Interviewer: How does a small helical protein grip a surface that mixes greasy helix side chains with charged groups and polar loops? That is the problem posed by HycI, the bacterial hydrogenase 3 maturation endopeptidase.

The target sequence is MIDFDSLLKGKTVVVGIGNPLREDDYIGCYIAENLKDTVVSFNVEVNPEVFIDDIVNENPDTIIIFDAADFGGRPGEVRLIEEGNIDRFTLSSHTIPISFFIHLLKMKTSADIYIIGIQPESTGYREGLSGIVRKTGVDILKRIKKSIKQ

The starting 64-residue minibinder is MTQEEFERRVERLFKQWLYARAKAYEANARGDKEAEEFWERRMEEVNEESLALVAEYEAELAAQ

This is the structural model for those sequences.
């Protein structure tokens, strides 16, 4: 149960990490794409390093990163992932480690950085979110959009 | 290690990773599977070094 009202302080940038070809591993990208008309968001897919300067140049107060994460939860469960657990739980083994990406960001910005993990149901080599994870994505979008309007 | 030393090593590893990825993309584009696998393995090695570096630094900060 994430409180977006408390997280979305100041100028917020959203970063979506994922793989469009790996079912629920797409969830971060899905969220970022569907927030582009609401908040500054970057769908970085599997290449977060390409966007570091763009993210920093927005001068954010807060950076929120969405990614699929296997923290042993139920499919569609959402958690704020503590920095020490990021590399154990994230699924993007062929990108730079997310902890390393976070330190690259910290070298260039003082923004607060949050990682929100979504537990996948499946990550096979196929496009499309599972029904459970898609429903979670829709809920997150509604909650973020509501929080920003307030 | 000092924050300056950490940042220098982070930047160095990132440059190594970017170089390996560029070489893997080039190999893929020309159909050279052997070279692509070599550079992908190099990316994995750099990632392992990056994880170890971060873990070492964070452990030192936590012990302060």
């Amino acid at each position: 149960m994430i409180d977006f009202d408390s997280l979305l302080k100041g100028k917020t940038v959203v970063v979506g990490i994922g793989n469009p070809l790996r079912e629920d591993d797409y969830i971060g990208c899905y969220i970022a794409e569907n927030l582009k008309d609401t908040v500054v968001s970057f769908n970085v897919e599997v290449n977060p390093e390409v966007f570091i300067d763009d993210i920093v140049n927005e001068n954010p107060d807060t950076i929120i990163i969405f990614d699929a994460a296997d923290f042993g939860g139920r499919p569609g469960e959402v958690r704020l992932i503590e920095e020490g657990n990021i590399d154990r739980f994230t699924l993007s083994s062929h990108t730079i480690p997310i902890s390393f990406f976070i330190h690259l960001l910290k070298m260039k910005t003082s923004a607060d950085i949050y990682i929100i993990g979504i537990q996948p149901e499946s990550t096979g080599y196929r496009e499309g979110l599972s029904g459970i994870v898609r429903k979670t994505g829709v809920d997150i979008l509604k909650r973020i959009k509501k929080s920003i309007k307030q | 290690m000092t924050q300056e030393e950490f940042e220098r090593r982070v930047e160095r590893l990132f440059k190594q990773w970017l170089y390996a990825r560029a070489k893997a993309y080039e190999a893929n584009a020309r159909g050279d599977k052997e070279a692509e696998e070599f550079w992908e393995r190099r990316m994995e090695e750099v990632n392992e070094e990056s994880l170890a570096l971060v873990a070492e630094y964070e452990a030192e900060l936590a012990a302060q």

Designer: Every structure and outcome here is computed, and none is measured. Substitutions are always in the binder, and each round builds on the parent, the best design so far.

Interviewer: Which way does Glu11→Tyr/Phe14→Leu/Trp17→Phe move binding?

Designer: Upward, in the prediction, making this the parent. On the first helix, Tyr11 reaches target Met107, where glutamate had no stable partner. Leu14 keeps target Glu49 and Leu104 but leaves Phe100, while Phe17 trades target Glu49 for His94. Their shares of the gain cannot be separated.

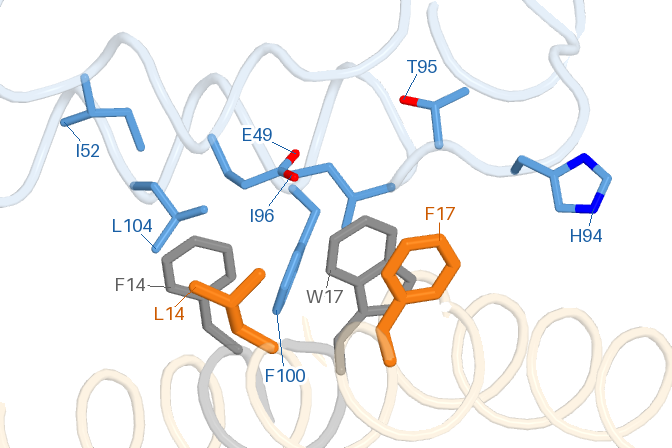
Phe14→Leu/Trp17→Phe near target Glu49, His94, Ile96 and Leu104, with old side chains gray, new ones orange and target residues blue. Only one of the repeated predictions is pictured each time, with dashes for its possible hydrogen bonds; the discussion ignores those that don't recur across predictions.

Interviewer: What does Leu14→Trp/Asn47→Glu do to affinity?

Designer: It sharply lowers predicted affinity, and no reliable complex emerges. Tryptophan may crowd Leu14's space beside target Leu104, or glutamate may spoil the hydrogen bond from binder Asn47 to the target's Thr95 backbone.

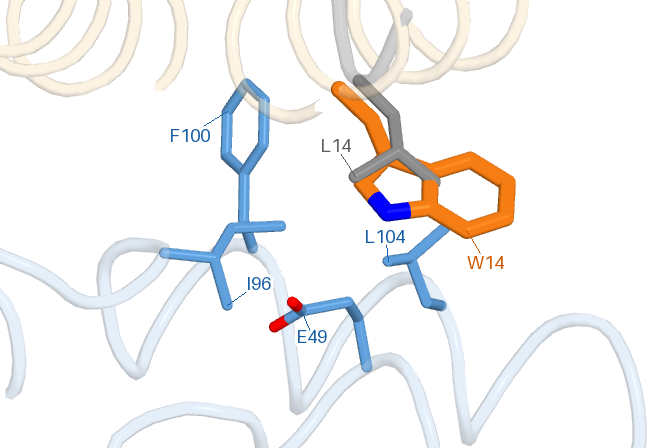
Leu14→Trp among target Glu49, Ile96, Phe100 and Leu104.

Interviewer: Does Phe6→Tyr/Leu18→Val bind more tightly or more loosely?

Designer: More tightly, as modelled, so both carry forward. Phe6 rested against target His103, whereas tyrosine hydrogen-bonds to it. Val18 still touches target Glu49. The added hydroxyl plausibly helps, though valine may too.

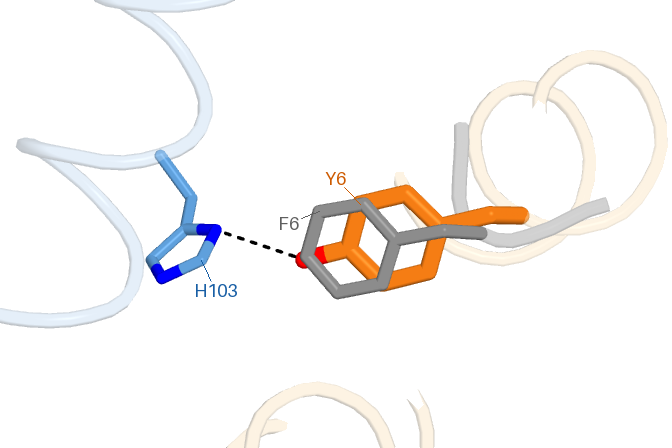
Phe6→Tyr beside target His103.

Interviewer: True or false: Phe17→Trp weakens binding.

Designer: True, and the predicted loss is large. Either ring contacts target His94, Thr95 and Ile96, but binder Val18 loses target Glu49, and binder Asn47 loses its backbone hydrogen bond. The bigger ring may disturb its neighbors' fit.

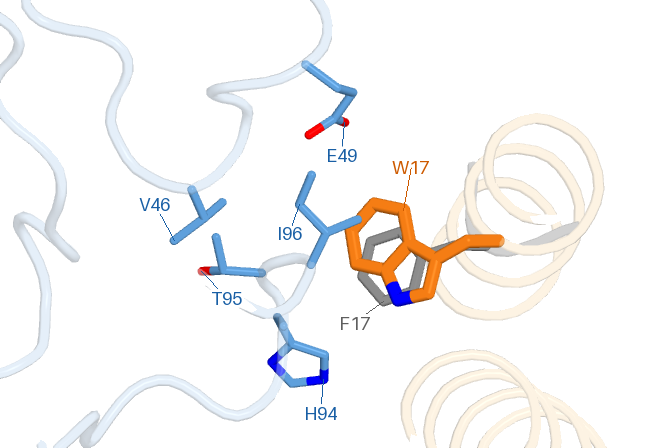
Phe17→Trp near target His94, Thr95 and Ile96.

Interviewer: Is Tyr25→Met/Glu58→Tyr beneficial?

Designer: No, it is predicted to be detrimental. Met25 gives up tyrosine's contact with target His94. On the second helix, Tyr58 keeps the hydrogen bond to target His103 and removes a negative charge near target Glu83, which makes position 25 the likelier cause.

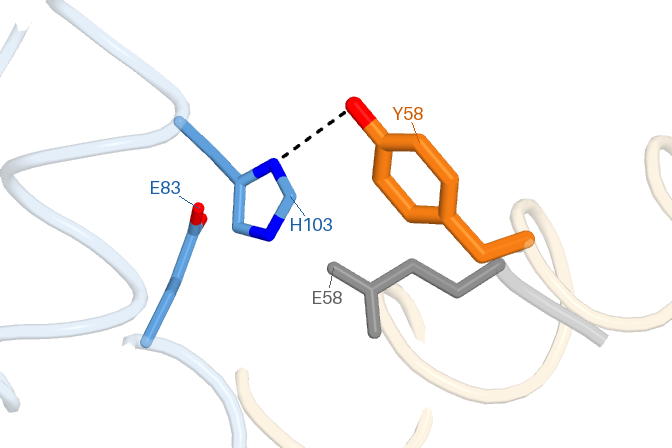
Glu58→Tyr near target Glu83 and His103.

Interviewer: Where does Tyr6→Phe/Phe17→Met/Glu58→Arg take binding?

Designer: Steeply downward in the model, with no trustworthy placement. Tyr6 and Glu58 both hydrogen-bonded to target His103, and Phe17 lay against the target's His94 loop. Any of these changes could be responsible.

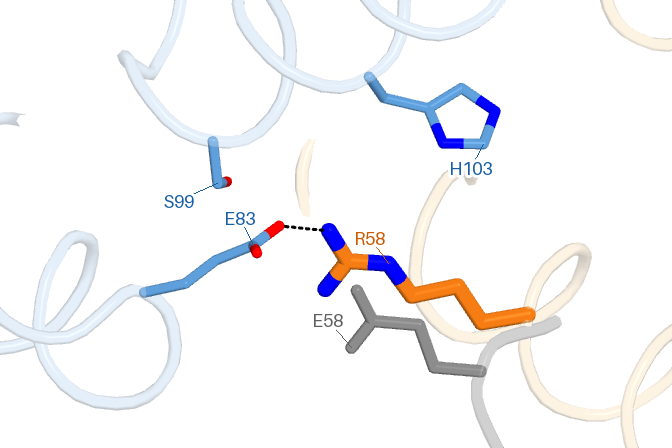
Glu58→Arg near target Glu83, Ser99 and His103.

Interviewer: How does Val10→Asn affect affinity?

Designer: Computed affinity falls a long way. Valine sat against target Phe100, Leu104 and Met107. Asparagine retains only Phe100, and binder Tyr11 also loses Met107. An amide probably pays to shed water here without finding polar partners.

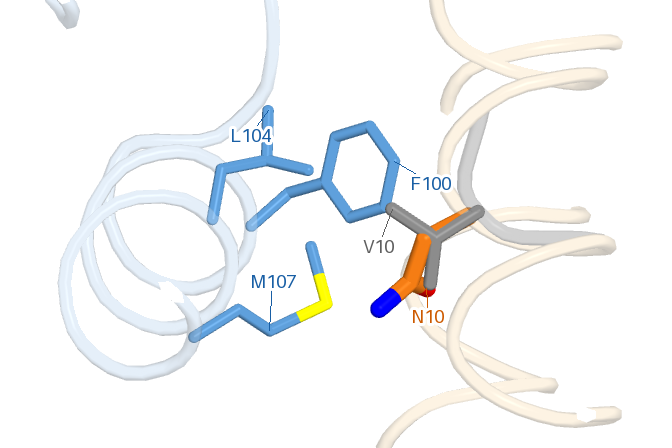
Val10→Asn by target Phe100, Leu104 and Met107.

Interviewer: Is Leu13→Gln/Leu14→Gly tighter or looser?

Designer: Much looser by prediction, with no dependable binding arrangement. Leu13 only grazed target Phe100, but Leu14 contacted target Glu49, Ile96 and Leu104. Glycine removes that packing and may destabilize the helix.

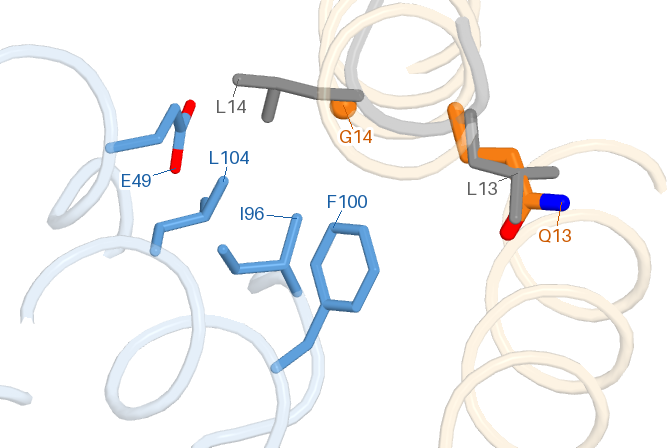
Leu13→Gln/Leu14→Gly near target Glu49, Ile96, Phe100 and Leu104.

Interviewer: True or false: Leu14→Gly/Phe17→Asn binds less well than the parent.

Designer: True, far less well in the calculation, and the placement is again uncertain. Both original side chains covered target Ile96, so replacing them probably strips away central hydrophobic contact.

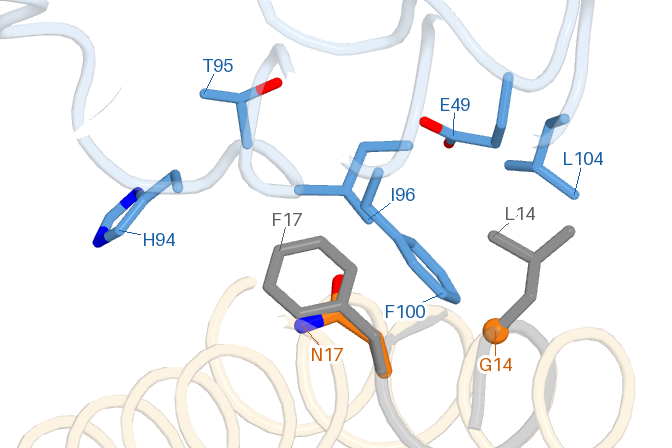
Leu14→Gly/Phe17→Asn, overlaid on the parent's pose, near target His94, Ile96 and Leu104.

Interviewer: Does Glu7→Leu/Leu13→Met/Met43→Phe help?

Designer: No, it is expected to do considerable harm. Leu7 still meets target Met107, and Met13 packs against target Phe100. Phe43 exchanges methionine's contact with target His94 for Thr95, Ile96 and Pro97, while binder Phe17 leaves His94 and Thr95. The two rings may compete for the loop.

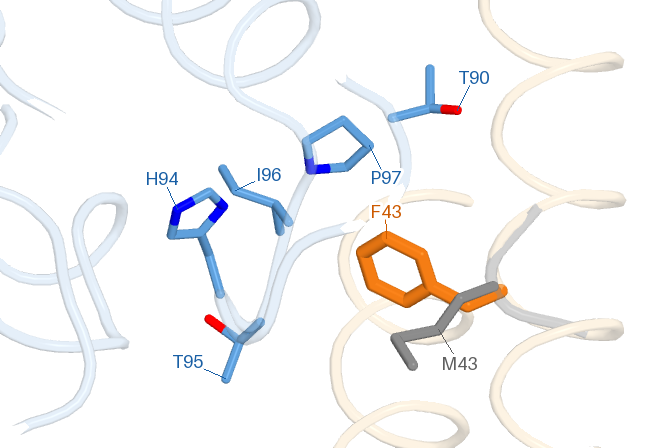
Met43→Phe near target His94, Thr95, Ile96 and Pro97, with the parent overlaid on the new pose.

Interviewer: In what direction does Tyr11→Asn/Arg21→Met/Tyr25→Met move binding?

Designer: Far downward, as computed, leaving no credible complex. Arg21 formed a salt bridge with target Glu49 and hydrogen bonds to target Asn47 and the Val46 and His94 backbones, which methionine cannot reproduce. The tyrosines that touched target Leu104, Met107 and His94 also go, so the blame is unresolved.

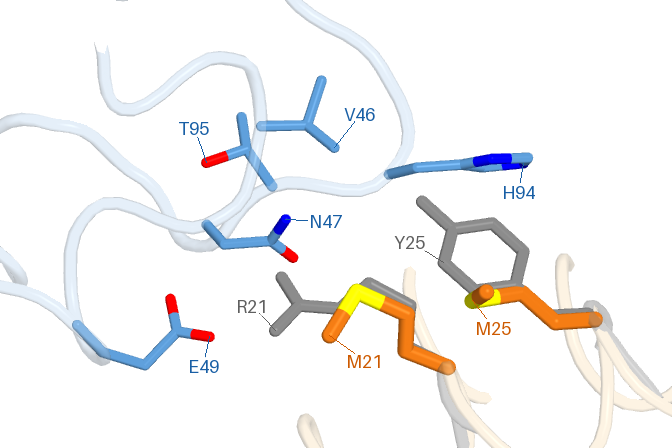
Arg21→Met/Tyr25→Met, overlaid on the parent's pose, near target Val46, Asn47, Glu49 and His94.

Interviewer: What does Leu51→Lys do to affinity?

Designer: It raises predicted affinity and joins the parent. Both side chains touch target Asp87 and Pro97 from the second helix, so contacts alone don't explain it. A positive charge may suit the aspartate, although no salt bridge appears.

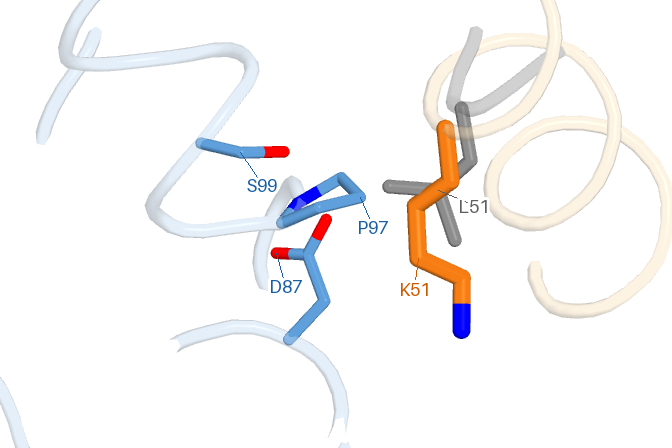
Leu51→Lys near target Asp87, Pro97 and Ser99.

Interviewer: Does Tyr25→Arg/Ser50→Phe tighten or loosen binding?

Designer: It tightens modelled binding greatly and becomes the parent. Tyr25 was only brushing the target loops, whereas arginine hydrogen-bonds to target Asn47 and the Val46 and His94 backbones. Phe50 keeps serine's contact with target Phe100 and adds His103. Binder Ala24 and Glu36 also engage target His94. Either substitution, or both, may drive the gain.

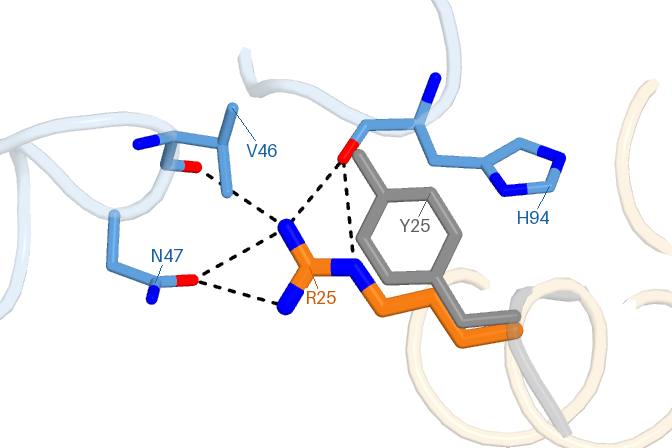
Tyr25→Arg near target Val46, Asn47 and His94, with the previous parent overlaid on the new pose.

Interviewer: True or false: Tyr6→Val/Val10→Phe/Phe17→Leu reduces binding.

Designer: True, by a wide predicted margin. Val6 loses the hydrogen bond to target His103, though Phe10 now touches that residue. Leu17 keeps target Ile96 but exchanges Thr95 and Pro97 for Phe100. The new packing apparently fails to compensate.

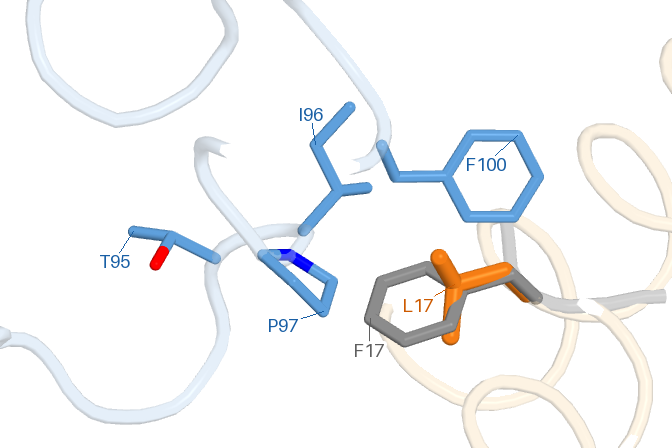
Phe17→Leu near target Thr95, Ile96, Pro97 and Phe100.

Interviewer: Is Arg25→Glu an advantage?

Designer: No, it is a predicted disadvantage. Arginine's hydrogen bonds vanish, and binder Ala24 and Glu36 release target His94. Glutamate cannot donate hydrogen bonds to backbone carbonyls, which may be why it only skims the loop.

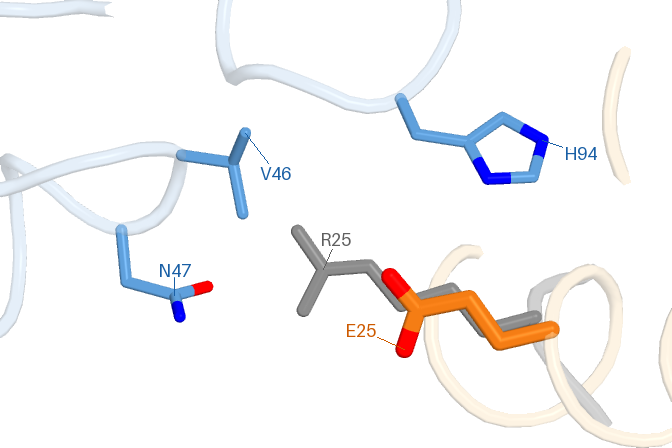
Arg25→Glu near target Val46, Asn47 and His94.

Interviewer: Which way does Phe50→Met shift binding?

Designer: Strongly downward in the model. Methionine keeps target Phe100 but leaves His103 for Ile96 and Pro97, and binder Tyr11, Phe17 and Val18 lose contacts. A rigid ring seems to seat the binder better than a flexible chain.

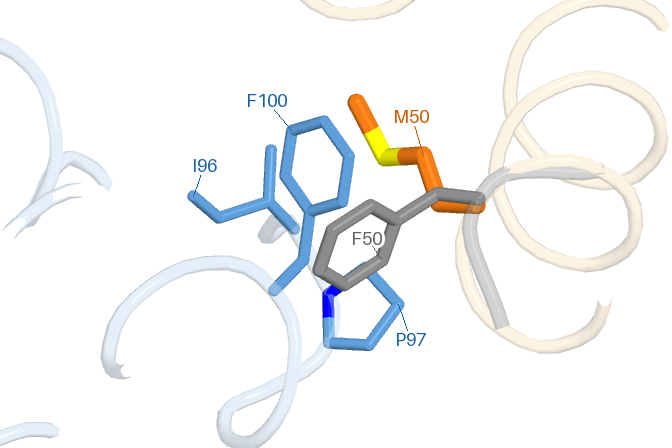
Phe50→Met near target Ile96, Pro97 and Phe100, with the parent overlaid on the new pose.

Interviewer: What happens to affinity with Tyr11→Glu/Arg25→Trp?

Designer: Predicted affinity drops heavily. Glu11 abandons target Leu104 and Met107. Trp25 touches target Val46 and hydrogen-bonds to His94, but lacks arginine's wider network. Both losses could matter.

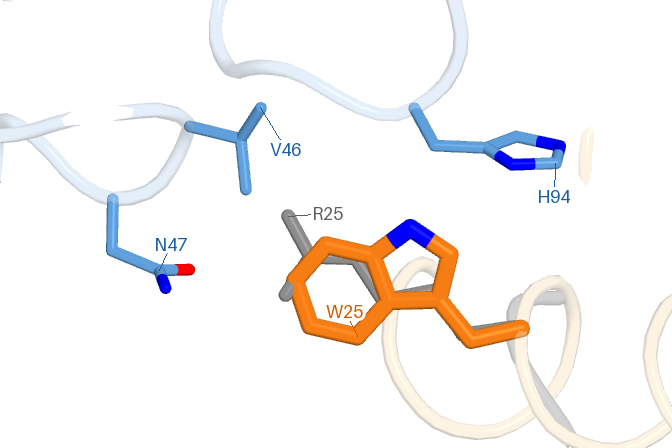
Arg25→Trp near target Val46, Asn47 and His94.

Interviewer: Does Tyr11→Glu/Arg25→Glu bind more tightly or more loosely?

Designer: Far more loosely, as computed. Glu25 again forfeits the loop hydrogen bonds, but alone it caused a smaller drop. That implicates Glu11 as well, presumably through lost packing against target Leu104 and Met107.

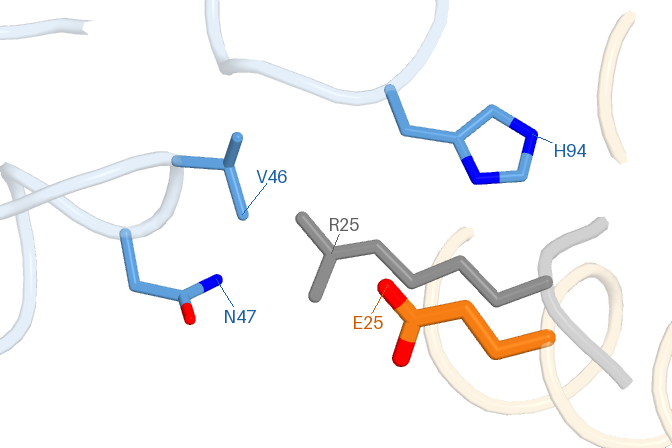
Arg25→Glu beside target Val46, Asn47 and His94.

Interviewer: True or false: Tyr6→His/Tyr11→Trp weakens binding.

Designer: False; it is predicted to bind about as well, and the parent stays. His6 preserves the hydrogen bond to target His103. Trp11 keeps target Leu104 and Met107 and adds Lys108, with no net benefit for the pair.

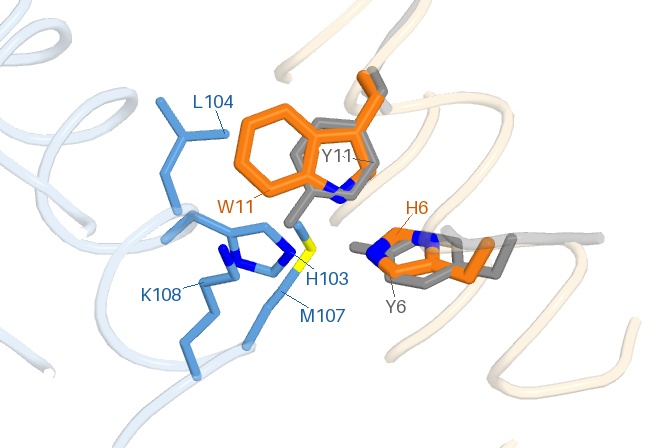
Tyr6→His/Tyr11→Trp near target His103, Leu104, Met107 and Lys108.

Interviewer: Which design comes out best?

Designer: The one carrying Phe6→Tyr/Glu11→Tyr/Phe14→Leu/Trp17→Phe/Leu18→Val/Tyr25→Arg/Ser50→Phe/Leu51→Lys. It is predicted to bind far better than the start, with a confidently modelled interface.

Its sequence is MTQEEYERRVYRLLKQFVYARAKAREANARGDKEAEEFWERRMEEVNEEFKALVAEYEAELAAQ

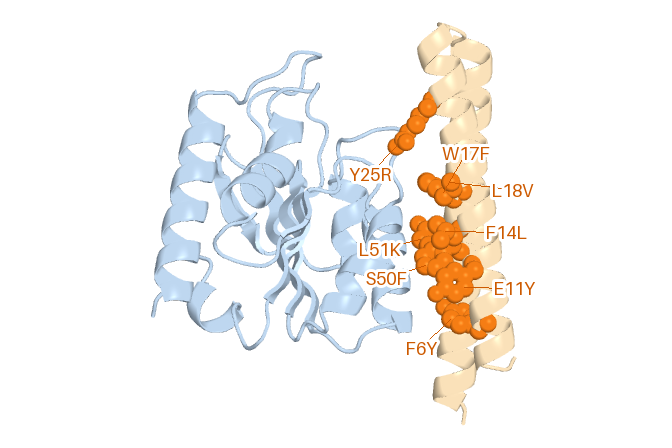
The final complex, with the target pale blue, the binder pale orange and side chains changed from the start as orange spheres.

Interviewer: So what does this target want from a binder?

Designer: Along the target helix from Phe100 to Met107, the predictions favor binder Val10 and Leu14 for nonpolar packing, aromatic rings at 11 and 50, and a hydrogen-bonding ring at 6 for target His103. At the loops, they favor binder Phe17 over target Ile96 and Pro97, Arg21 paired with target Glu49, and Arg25 bonding to the backbone. Lysine is preferred to leucine at 51, near target Asp87.

They disfavor asparagine at binder position 10, tryptophan at 17, methionine at 50 and glutamate at 11 or 25. Glycine or tryptophan at 14 also looks risky, though each appears only alongside another substitution.